Target, a STAS domain-containing protein from Flavobacteriaceae: MTLEIRNDNNYFKLKGILNKRNLAFFKAEIDAVFETFNTITLNIEDLVGIDRHGVKAISELQNQALANNKRLSVIGLGNNKVYSSFKAAEKVA

Starting binder, a nanobody (VHH): QVQLVESGGGLVQAGGSLRLSCAASGFTDPLHYMAWYRQAPGKEREWVAAIRVPRDRTRYADSVKGRFTISRDNAKNTVYLQMNSLKPEDTAVYYCNVITRTPSGTYKEYWGQGTQVTVSA

Structure prediction before any mutation:
Amino acid sequence: MTLEIRNDNNYFKLKGILNKRNLAFFKAEIDAVFETFNTITLNIEDLVGIDRHGVKAISELQNQALANNKRLSVIGLGNNKVYSSFKAAEKVA
Amino acid sequence: QVQLVESGGGLVQAGGSLRLSCAASGFTDPLHYMAWYRQAPGKEREWVAAIRVPRDRTRYADSVKGRFTISRDNAKNTVYLQMNSLKPEDTAVYYCNVITRTPSGTYKEYWGQGTQVTVSA
């Protein structure tokens, strides 16, 4: 299963799997939207998988946004399929 | 019918150069992002370089910065990868990756069949 992305202005919705293989495109799109907007909403409710590289990438993008007075807000964490991956990453960090 | 056709691969000595091409045809949605990935035997496919069509923003993997250059020809719907100072570790099948974006903001991803690059010591 691959990653599917929908984007409208500063809103992104992800479906499928976010992993090391598709991070380059994901990061490039987030960076480009931050050229115009100070906030981005990233909806991950429809993700069926995310690996540690994907979780780290989201965390890094959030930290980079904050350092530049911007915000990447993640919604849809109630999806049980990916929640444990984010919880595991928080524990190690 | 959508097609991505890679060409330009081959056998070259270390230190040499190759230029890969990927011709895109049959697309009805705007091309948005064009990239090269590579896969060496026994390894996962990895991203190499990309050009984002708006503003022609380029990005490179650290392992190829300064050696590889991605570019495109808008008139021909073709993306290129100029590979200089090639090393044996660059040996892989190189894949063209194209992503379209509809006006409604839906992205669709397409892959070519790959072209072999072999760099001998």
């Amino acid at each position: 299963m691959t990653l599917e992305i929908r984007n409208d202005n500063n809103y992104f919705k992800l479906k499928g799997i976010l992993n090391k293989r598709n991070l380059a495109f994901f990061k490039a799109e987030i960076d480009a939207v931050f050229e115009t907007f100070n906030t981005i909403t990233l909806n991950i409710e429809d993700l069926v998988g995310i690996d540690r590289h994907g979780v780290k990438a989201i965390s890094e993008l959030q930290n980079q946004a904050l350092a530049n007075n911007k915000r990447l807000s993640v919604i849809g964490l109630g999806n049980n399929k990916v929640y444990s991956s984010f919880k595991a990453a928080e524990k190690v960090a | 019918q959508v097609q991505l056709v890679e060409s330009g691969g081959g056998l070259v000595q270390a230190g040499g150069s190759l230029r890969l091409s990927c011709a895109a045809s049959g697309f009805t949605d705007p091309l948005h992002y064009m990239a090269w990935y590579r896969q060496a035997p026994g390894k996962e496919r990895e991203w190499v370089a990309a050009i984002r069509v708006p503003r022609d923003r380029t990005r490179y993997a650290d392992s190829v910065k300064g050696r590889f250059t991605i570019s495109r020809d808008n008139a021909k719907n073709t993306v290129y990868l100029q590979m200089n100072s090639l090393k044996p570790e660059d040996t892989a099948v190189y894949y063209c990756n194209v992503i379209t974006r509809t006006p409604s903001g839906t992205y669709k991803e397409y892959w070519g069949q790959g072209t072999q690059v072999t760099v001998s010591a």

Residues are numbered sequentially along each chain, not by an antibody scheme. The site on the target centres on a helical face (A24, F25, K27, A28, E29, D31, A32, E35), flanked by loop residues (M1, K20, R21) and a strand (I5, R6) leading to N7.

At the start, the binder's CDR1 residues H32 and Y33 meet target E29 and F25. Its CDR2 arginines form salt bridges: R52 with target E29, R55 and R57 with E35, and R59 with D31. Its CDR3 reaches target I5, N7, F25 and E29. From the framework, Y37 hydrogen-bonds to the target's R21 backbone and W47 rests against target A24.

All structures and binding outcomes here are computed, not measured. Each round mutates the reference, meaning the best design so far, and its mutations carry forward only if they improve on it.

## Round 1

Q: Do R59A, I99V and R101S loosen the binder's predicted hold on the target?

A: Yes, greatly, and the starting design stays the reference. Binder R59 lies against target A28 and pairs with D31, I99 touches target F25, and R101 hydrogen-bonds to target N7. The variant cannot be placed reliably, so its contacts are unknown. Every replacement is shorter and two remove a positive charge, which may withdraw too much support at once.

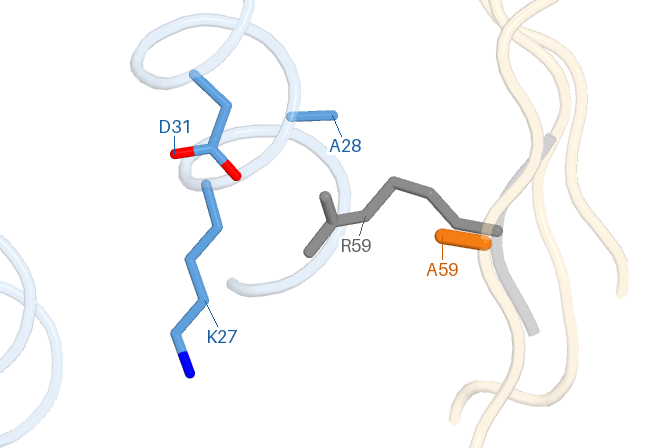
R59A near target K27, A28 and D31, with the old side chain gray, the new one orange and target residues blue. These views use one predicted model apiece and draw its polar contacts as dashes; only those that persist from model to model count as bonds in the text.

## Round 2

Q: Which way does predicted binding move with M34E, R52F and Y107L?

A: Sharply downward, and all are dropped. No dependable complex emerges. Phenylalanine cannot reproduce binder R52's salt bridge to target E29. Leucine lacks the ring and hydroxyl with which binder Y107 covers target I5, N7 and F25 and hydrogen-bonds to E29. Binder M34 has no lasting target contact, but this position usually faces the nanobody's core, where a charge could be disruptive.

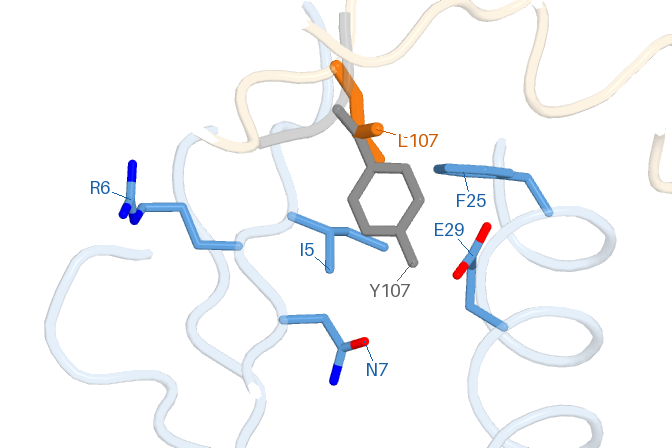
Y107L beside target I5, R6, N7, F25 and E29.

## Round 3

Q: Are D29F and H32R, both in CDR1, expected to enhance or reduce affinity?

A: They are expected to reduce it greatly, so neither is kept. Binder D29 does not consistently reach the target, while H32 sits against target E29 and hydrogen-bonds to it. Arginine might seem a natural partner for that glutamate, yet the variant's position is left uncertain. Its length may fit poorly, or D29F may disturb the loop.

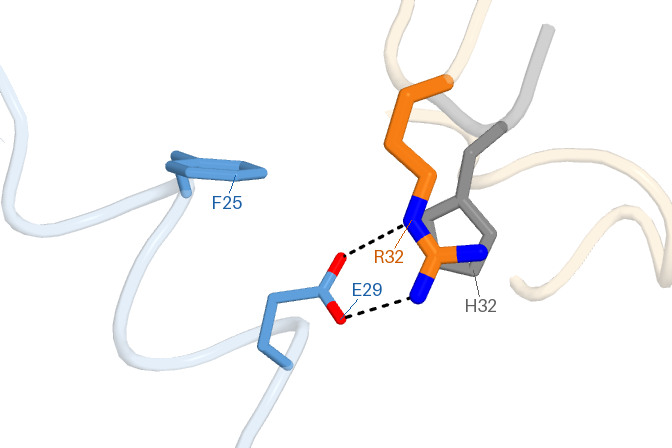
H32R beside target F25 and E29.

## Round 4

Q: Is the modelled grip weaker with R57Y, G105H and T106Y?

A: Yes, far weaker, and the reference stands. The model finds no trustworthy arrangement. Tyrosine at binder position 57 cannot keep the salt bridge to target E35. In CDR3, G105 makes a backbone-to-backbone hydrogen bond with target N7, and T106 grazes target I5. Bulky rings at both positions could hinder that close approach.

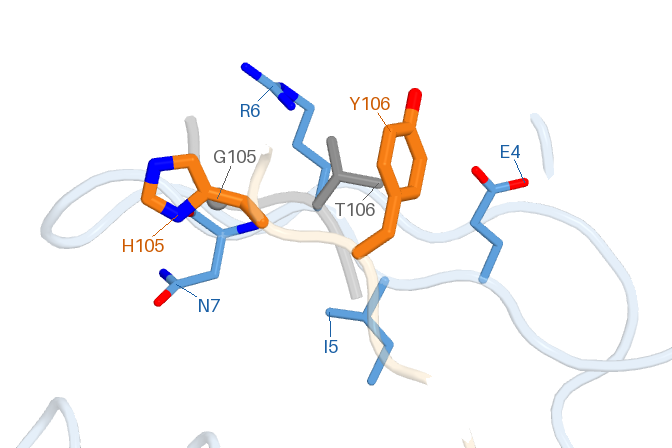
G105H and T106Y near target E4, I5, R6 and N7.

## Round 5

Q: In which direction do Y33R, R52N and Y107L take computed binding?

A: Far downward, and none is retained. Binder Y33 leans on target F25 and hydrogen-bonds to its backbone, and Y107 also touches F25. The variant removes both rings, along with the charge that binder R52 offers target E29. It has no credible placement, plausibly because nonpolar and electrostatic support are reduced together.

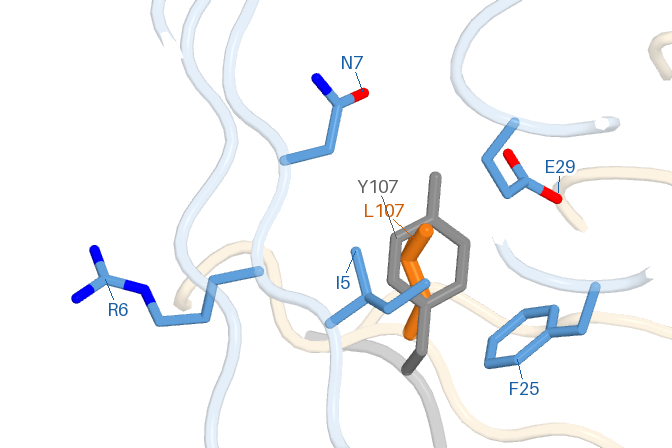
Y107L among target I5, R6, N7, F25 and E29.

## Round 6

Q: Should we expect H32N and Y33S to raise affinity or lower it?

A: The prediction is a large drop, so both are discarded. Binder N32 keeps the hydrogen bond to target E29 but loses histidine's snug contact. Binder S33 only brushes target F25 and no longer bonds to its backbone. The hydrogen bond from binder Y37 to target R21 also disappears. Small polar side chains seem to leave this face of the helix poorly covered.

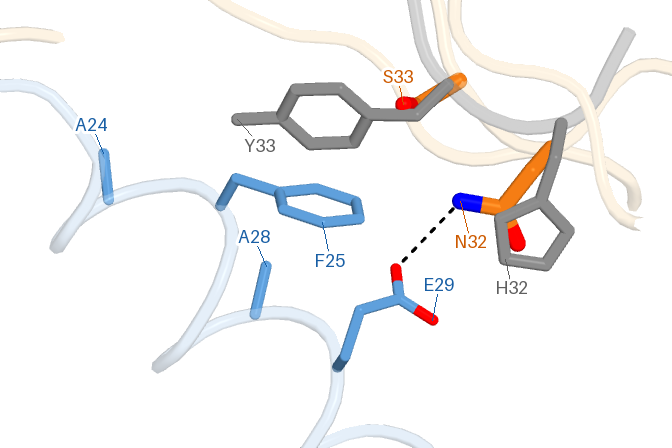
H32N and Y33S facing target A24, F25, A28 and E29.

## Round 7

Q: Do R52K, R59L and T106G weaken the predicted hold?

A: Yes, the hold is reduced, and the reference is unchanged. Binder K52 preserves the salt bridge to target E29 and the contact with A32, and also reaches A28. Binder L59 still touches target A28 but cannot pair with D31. Binder G106 gives up a faint contact with target I5, and R101 loses its hydrogen bonding to target N7. These polar losses may explain the decline, although the mutations cannot be judged separately.

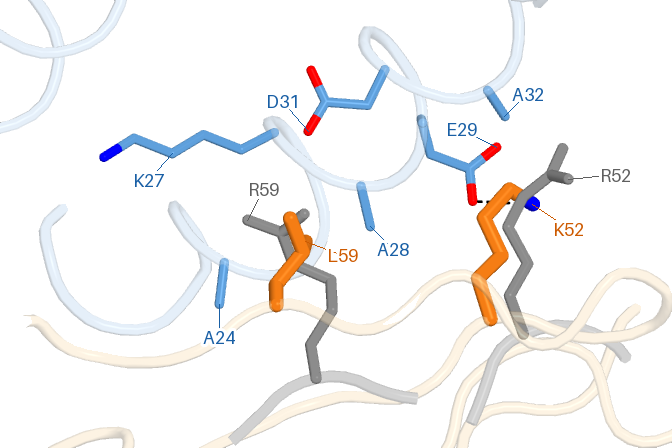
R52K and R59L along target A24, K27, A28, E29, D31 and A32.

## Round 8

Q: Where does modelled binding go with Y33T and S104H?

A: Steeply down, and neither carries forward. The complex is too uncertain to read. Binder S104 only skims target N7, so it has little contact to lose, though histidine could crowd the loop. Threonine at binder position 33, like serine in round 6, is probably too short to replace tyrosine against target F25.

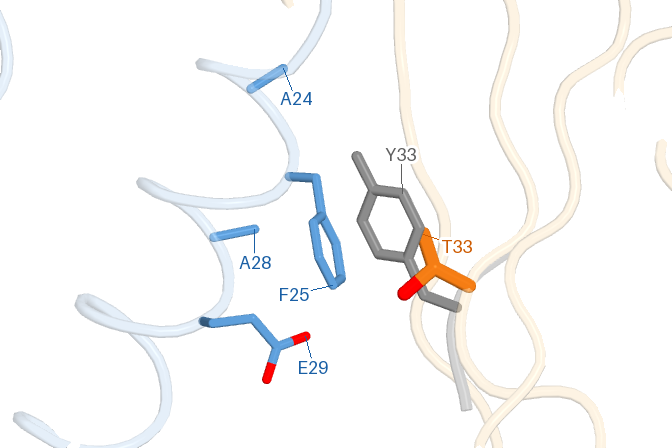
Y33T opposite target A24, F25, A28 and E29.

## Round 9

Q: Are R59L, I99P and T106S expected to be affinity-enhancing or affinity-reducing?

A: They are expected to be reducing, and are set aside. The binder shifts on the target. Its L59 holds neither target A28 nor D31, while P99 still meets target F25 and S106 grazes target L3 and E4 instead of I5.

In the new position, binder R52 picks up a salt bridge to target D31, R55 lies against target E35, and Y33 trades packing with target F25 for A24. The framework contacts through Y37 and W47 are lost, and the gains apparently do not compensate.

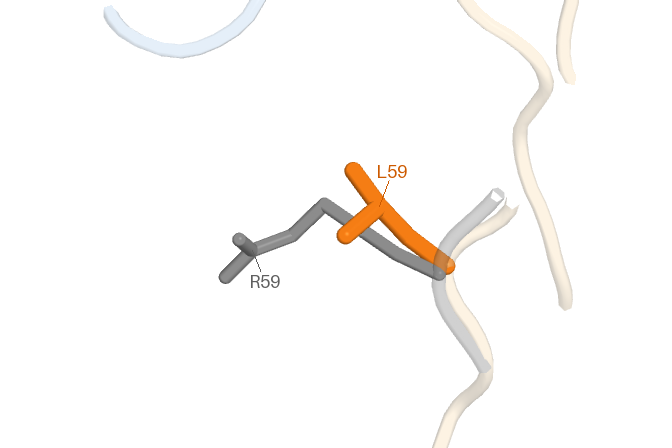
R59L with the old binder laid onto the new pose, where no target residue is close enough to be drawn.

## Round 10

Q: Does the binder hold on less well in the model with Y33N, R52K and R101Q?

A: Yes, much less well, and the reference stays. No reliable binding position is found. Round 7 shows that lysine at binder position 52 can still pair with target E29. Suspicion therefore also falls on losing the ring of binder Y33 beside target F25, and on shortening and neutralising binder R101 beside target N7.

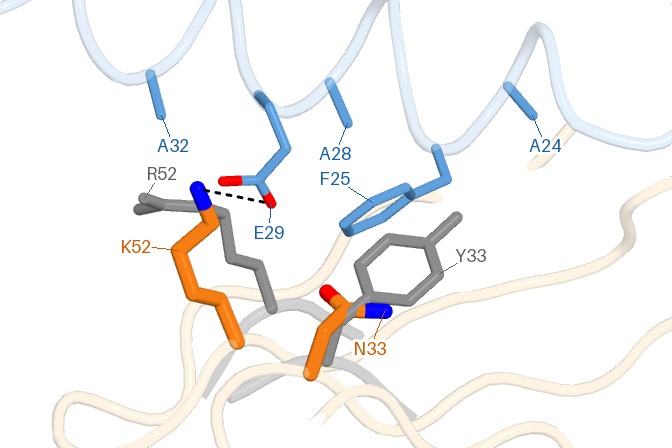
R52K and Y33N near target A24, F25, A28, E29 and A32.

## Round 11

Q: Do Y33I and R52H move predicted binding up or down?

A: Down by a wide margin, so both are dropped. The variant does not settle convincingly on the target. At binder position 33, isoleucine is hydrophobic but lacks a flat ring to lay against target F25. At 52, histidine is shorter than arginine and mostly neutral, making it a doubtful salt-bridge partner for target E29. Either change could matter.

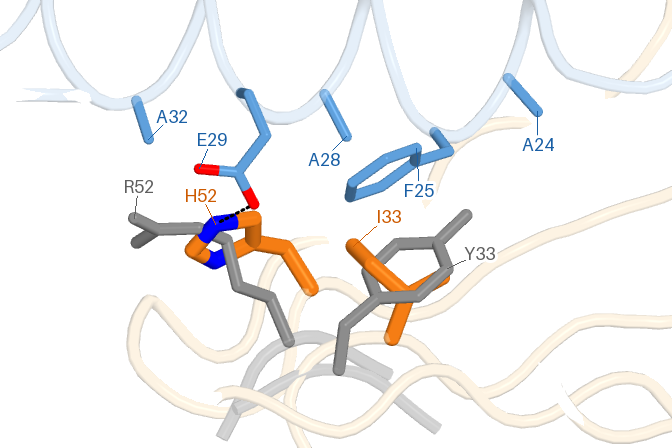
R52H and Y33I near target A24, F25, A28, E29 and A32.

## Round 12

Q: What is the expected effect of R57L, R101N and Y107I on affinity?

A: A large reduction, and none is kept. The modelled complex is too doubtful to interpret. Binder L57 cannot form a salt bridge with target E35, N101 has less reach toward target N7, and I107 lacks the ring that spans target I5 and F25. The combination plausibly weakens both ends of the interface.

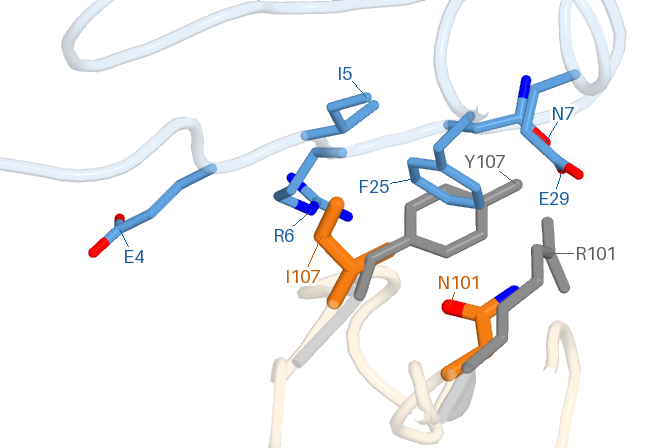
Y107I and R101N, with the variant laid onto the earlier design's pose, near target E4, I5, R6, N7, F25 and E29.

## Round 13

Q: Do Y33W and Y107H reduce the predicted hold on the target?

A: No, the hold becomes firmer, and this variant is the new reference. Binder W33 gives up the hydrogen bond to the target's F25 backbone but spreads across A24, F25 and A28. Binder H107 keeps contact with target I5 and F25 and gains a hydrogen bond to the I5 backbone, while letting go of N7 and E29. Elsewhere, binder R52 gains contact with target A28, and R101 loses its bond to the target's N7 backbone.

Both positions remain aromatic. The small alanines of the target helix plausibly leave room for a broad ring, but the gain belongs to the pair of mutations.

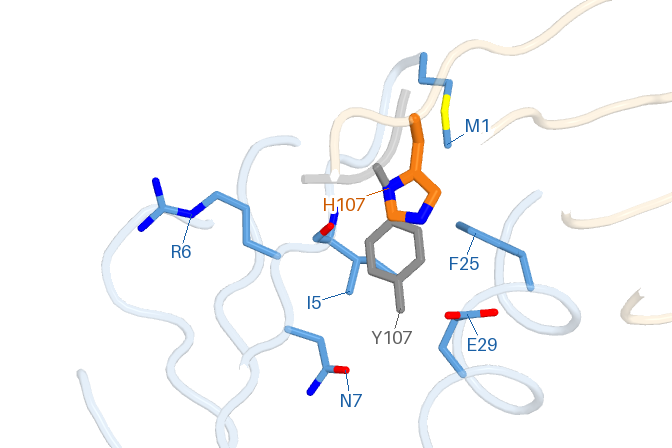
Y107H beside target M1, I5, R6, N7, F25 and E29.

## Round 14

Q: Which direction does computed binding take with R52E, R55K and I99L?

A: Strongly downward, leaving the round 13 design as the reference. The variant has no dependable placement. Binder R52 lies over target A28 and A32 and pairs with E29, so glutamate there would probably bring repulsion. R55K keeps a positive charge for target E35, and I99L keeps a hydrophobic group for target F25. The charge reversal is the likeliest cause, though it is not tested alone.

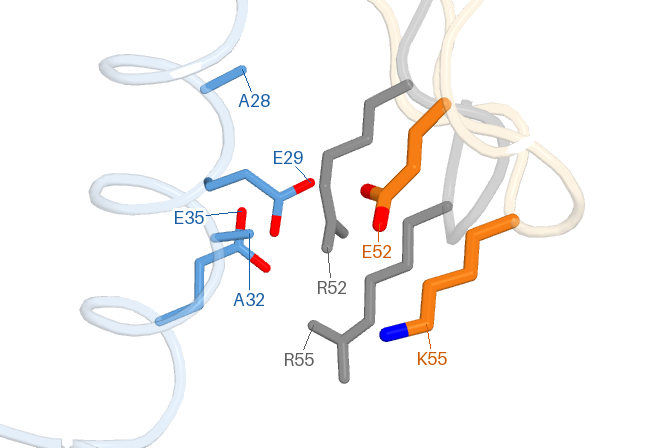
R52E and R55K along target A28, E29, A32 and E35.

## Round 15

Q: Are I99L and E109G, both in CDR3, expected to help or harm affinity?

A: They are expected to harm it greatly, and the reference is unchanged. Binder L99 still touches target F25, but G109 loses the contact that glutamate makes with target M1, and binder R52 no longer reaches target A28. These modest changes do not fully explain so large a fall. Glycine may also make the loop too flexible.

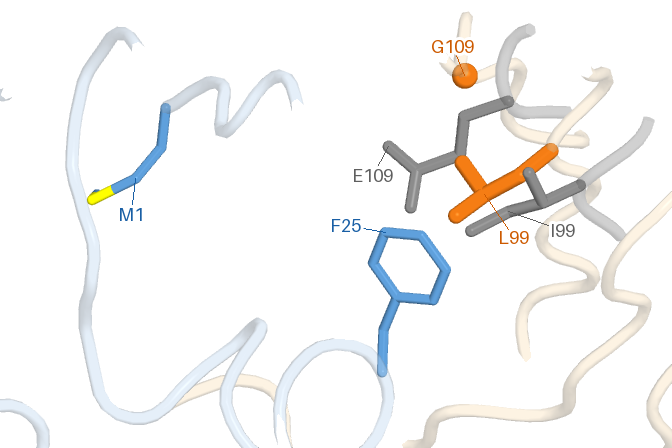
I99L and E109G near target M1 and F25.

## Round 16

Q: Do W33Y and H107S slacken the modelled grip?

A: Yes, considerably, so W33 and H107 stay. Binder Y33 regains its hydrogen bond to the target's F25 backbone and touches F25 and A28, but not A24. Binder S107 keeps contact with target F25 while losing both the packing and the hydrogen bond with I5. The variant is simply the starting design with serine at 107, so it surrenders tryptophan's wider coverage as well as the ring beside target I5. Both losses may contribute.

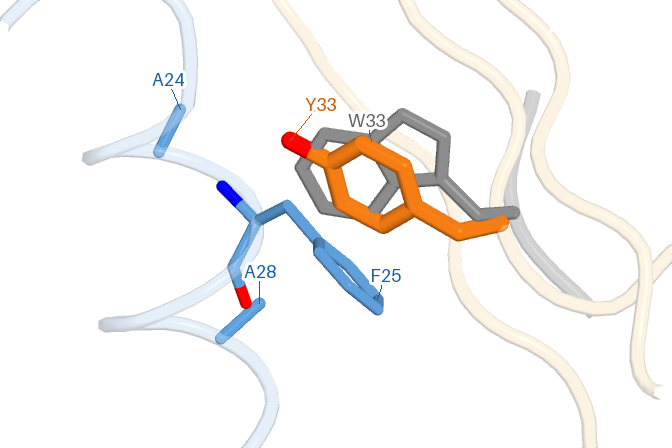
W33Y facing target A24, F25 and A28.

## Round 17

Q: Which way do W33F, S104D and H107F move predicted binding?

A: Upward, and all three are carried forward. Binder F33 covers target A24, F25 and A28, as tryptophan does. Binder F107 stays against target I5 and F25 without histidine's hydrogen bond, suggesting that nonpolar fit matters more here. Binder D104 lightly touches target R6, where opposite charges may help, though no salt bridge is seen.

Binder I99 also gains contact with target M1, while R59 comes close to the like-charged target K27, a possible cost. No single mutation can take the credit.

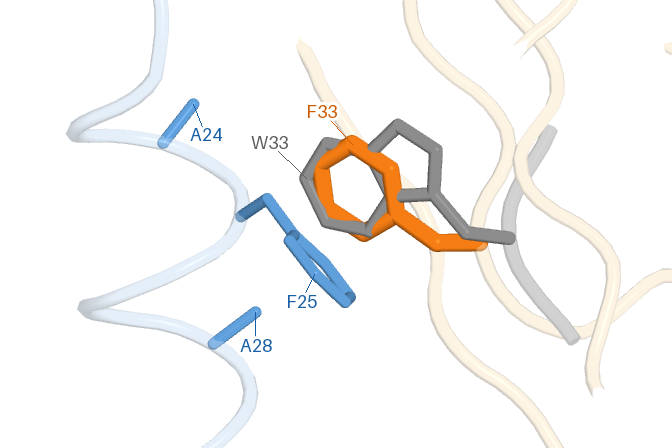
W33F facing target A24, F25 and A28.

## What the target wants

The round 17 design is the best overall, with far better predicted binding than the start and a confidently modelled interface. It differs from the start by Y33F, S104D and Y107F.

Final binder: QVQLVESGGGLVQAGGSLRLSCAASGFTDPLHFMAWYRQAPGKEREWVAAIRVPRDRTRYADSVKGRFTISRDNAKNTVYLQMNSLKPEDTAVYYCNVITRTPDGTFKEYWGQGTQVTVSA

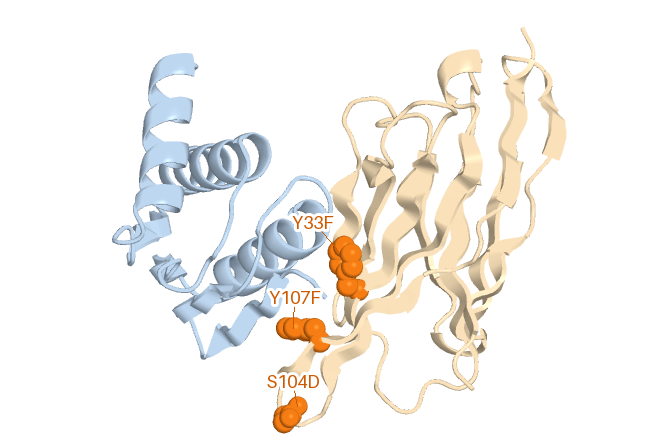
The whole final complex, with the target pale blue, the binder pale orange and the side chains that differ from the start as orange spheres.

Because mutations always come in groups, these preferences are inferences. The predictions favor aromatic rings on either side of target F25: one at binder position 33, also covering target A24 and A28, and one at 107, reaching target I5. Phenylalanine serves at both without any side-chain hydrogen bond. Binder I99 adds nonpolar contact with target F25 and M1.

For the target's acidic residues, the predictions favor keeping the binder's arginines: R52 for E29, R55 and R57 for E35, and R59 for D31. Binder H32 also engages target E29, E109 touches target M1, and framework residues Y37 and W47 support the interface at target R21 and A24. Aspartate is accommodated at binder position 104, near target R6.

The predictions disfavor designs that put non-aromatic side chains at 33 or 107, or that remove or reverse the positive charges of CDR2. Even conservative swaps at 52, 55 and 99 appear only in variants predicted to bind less well.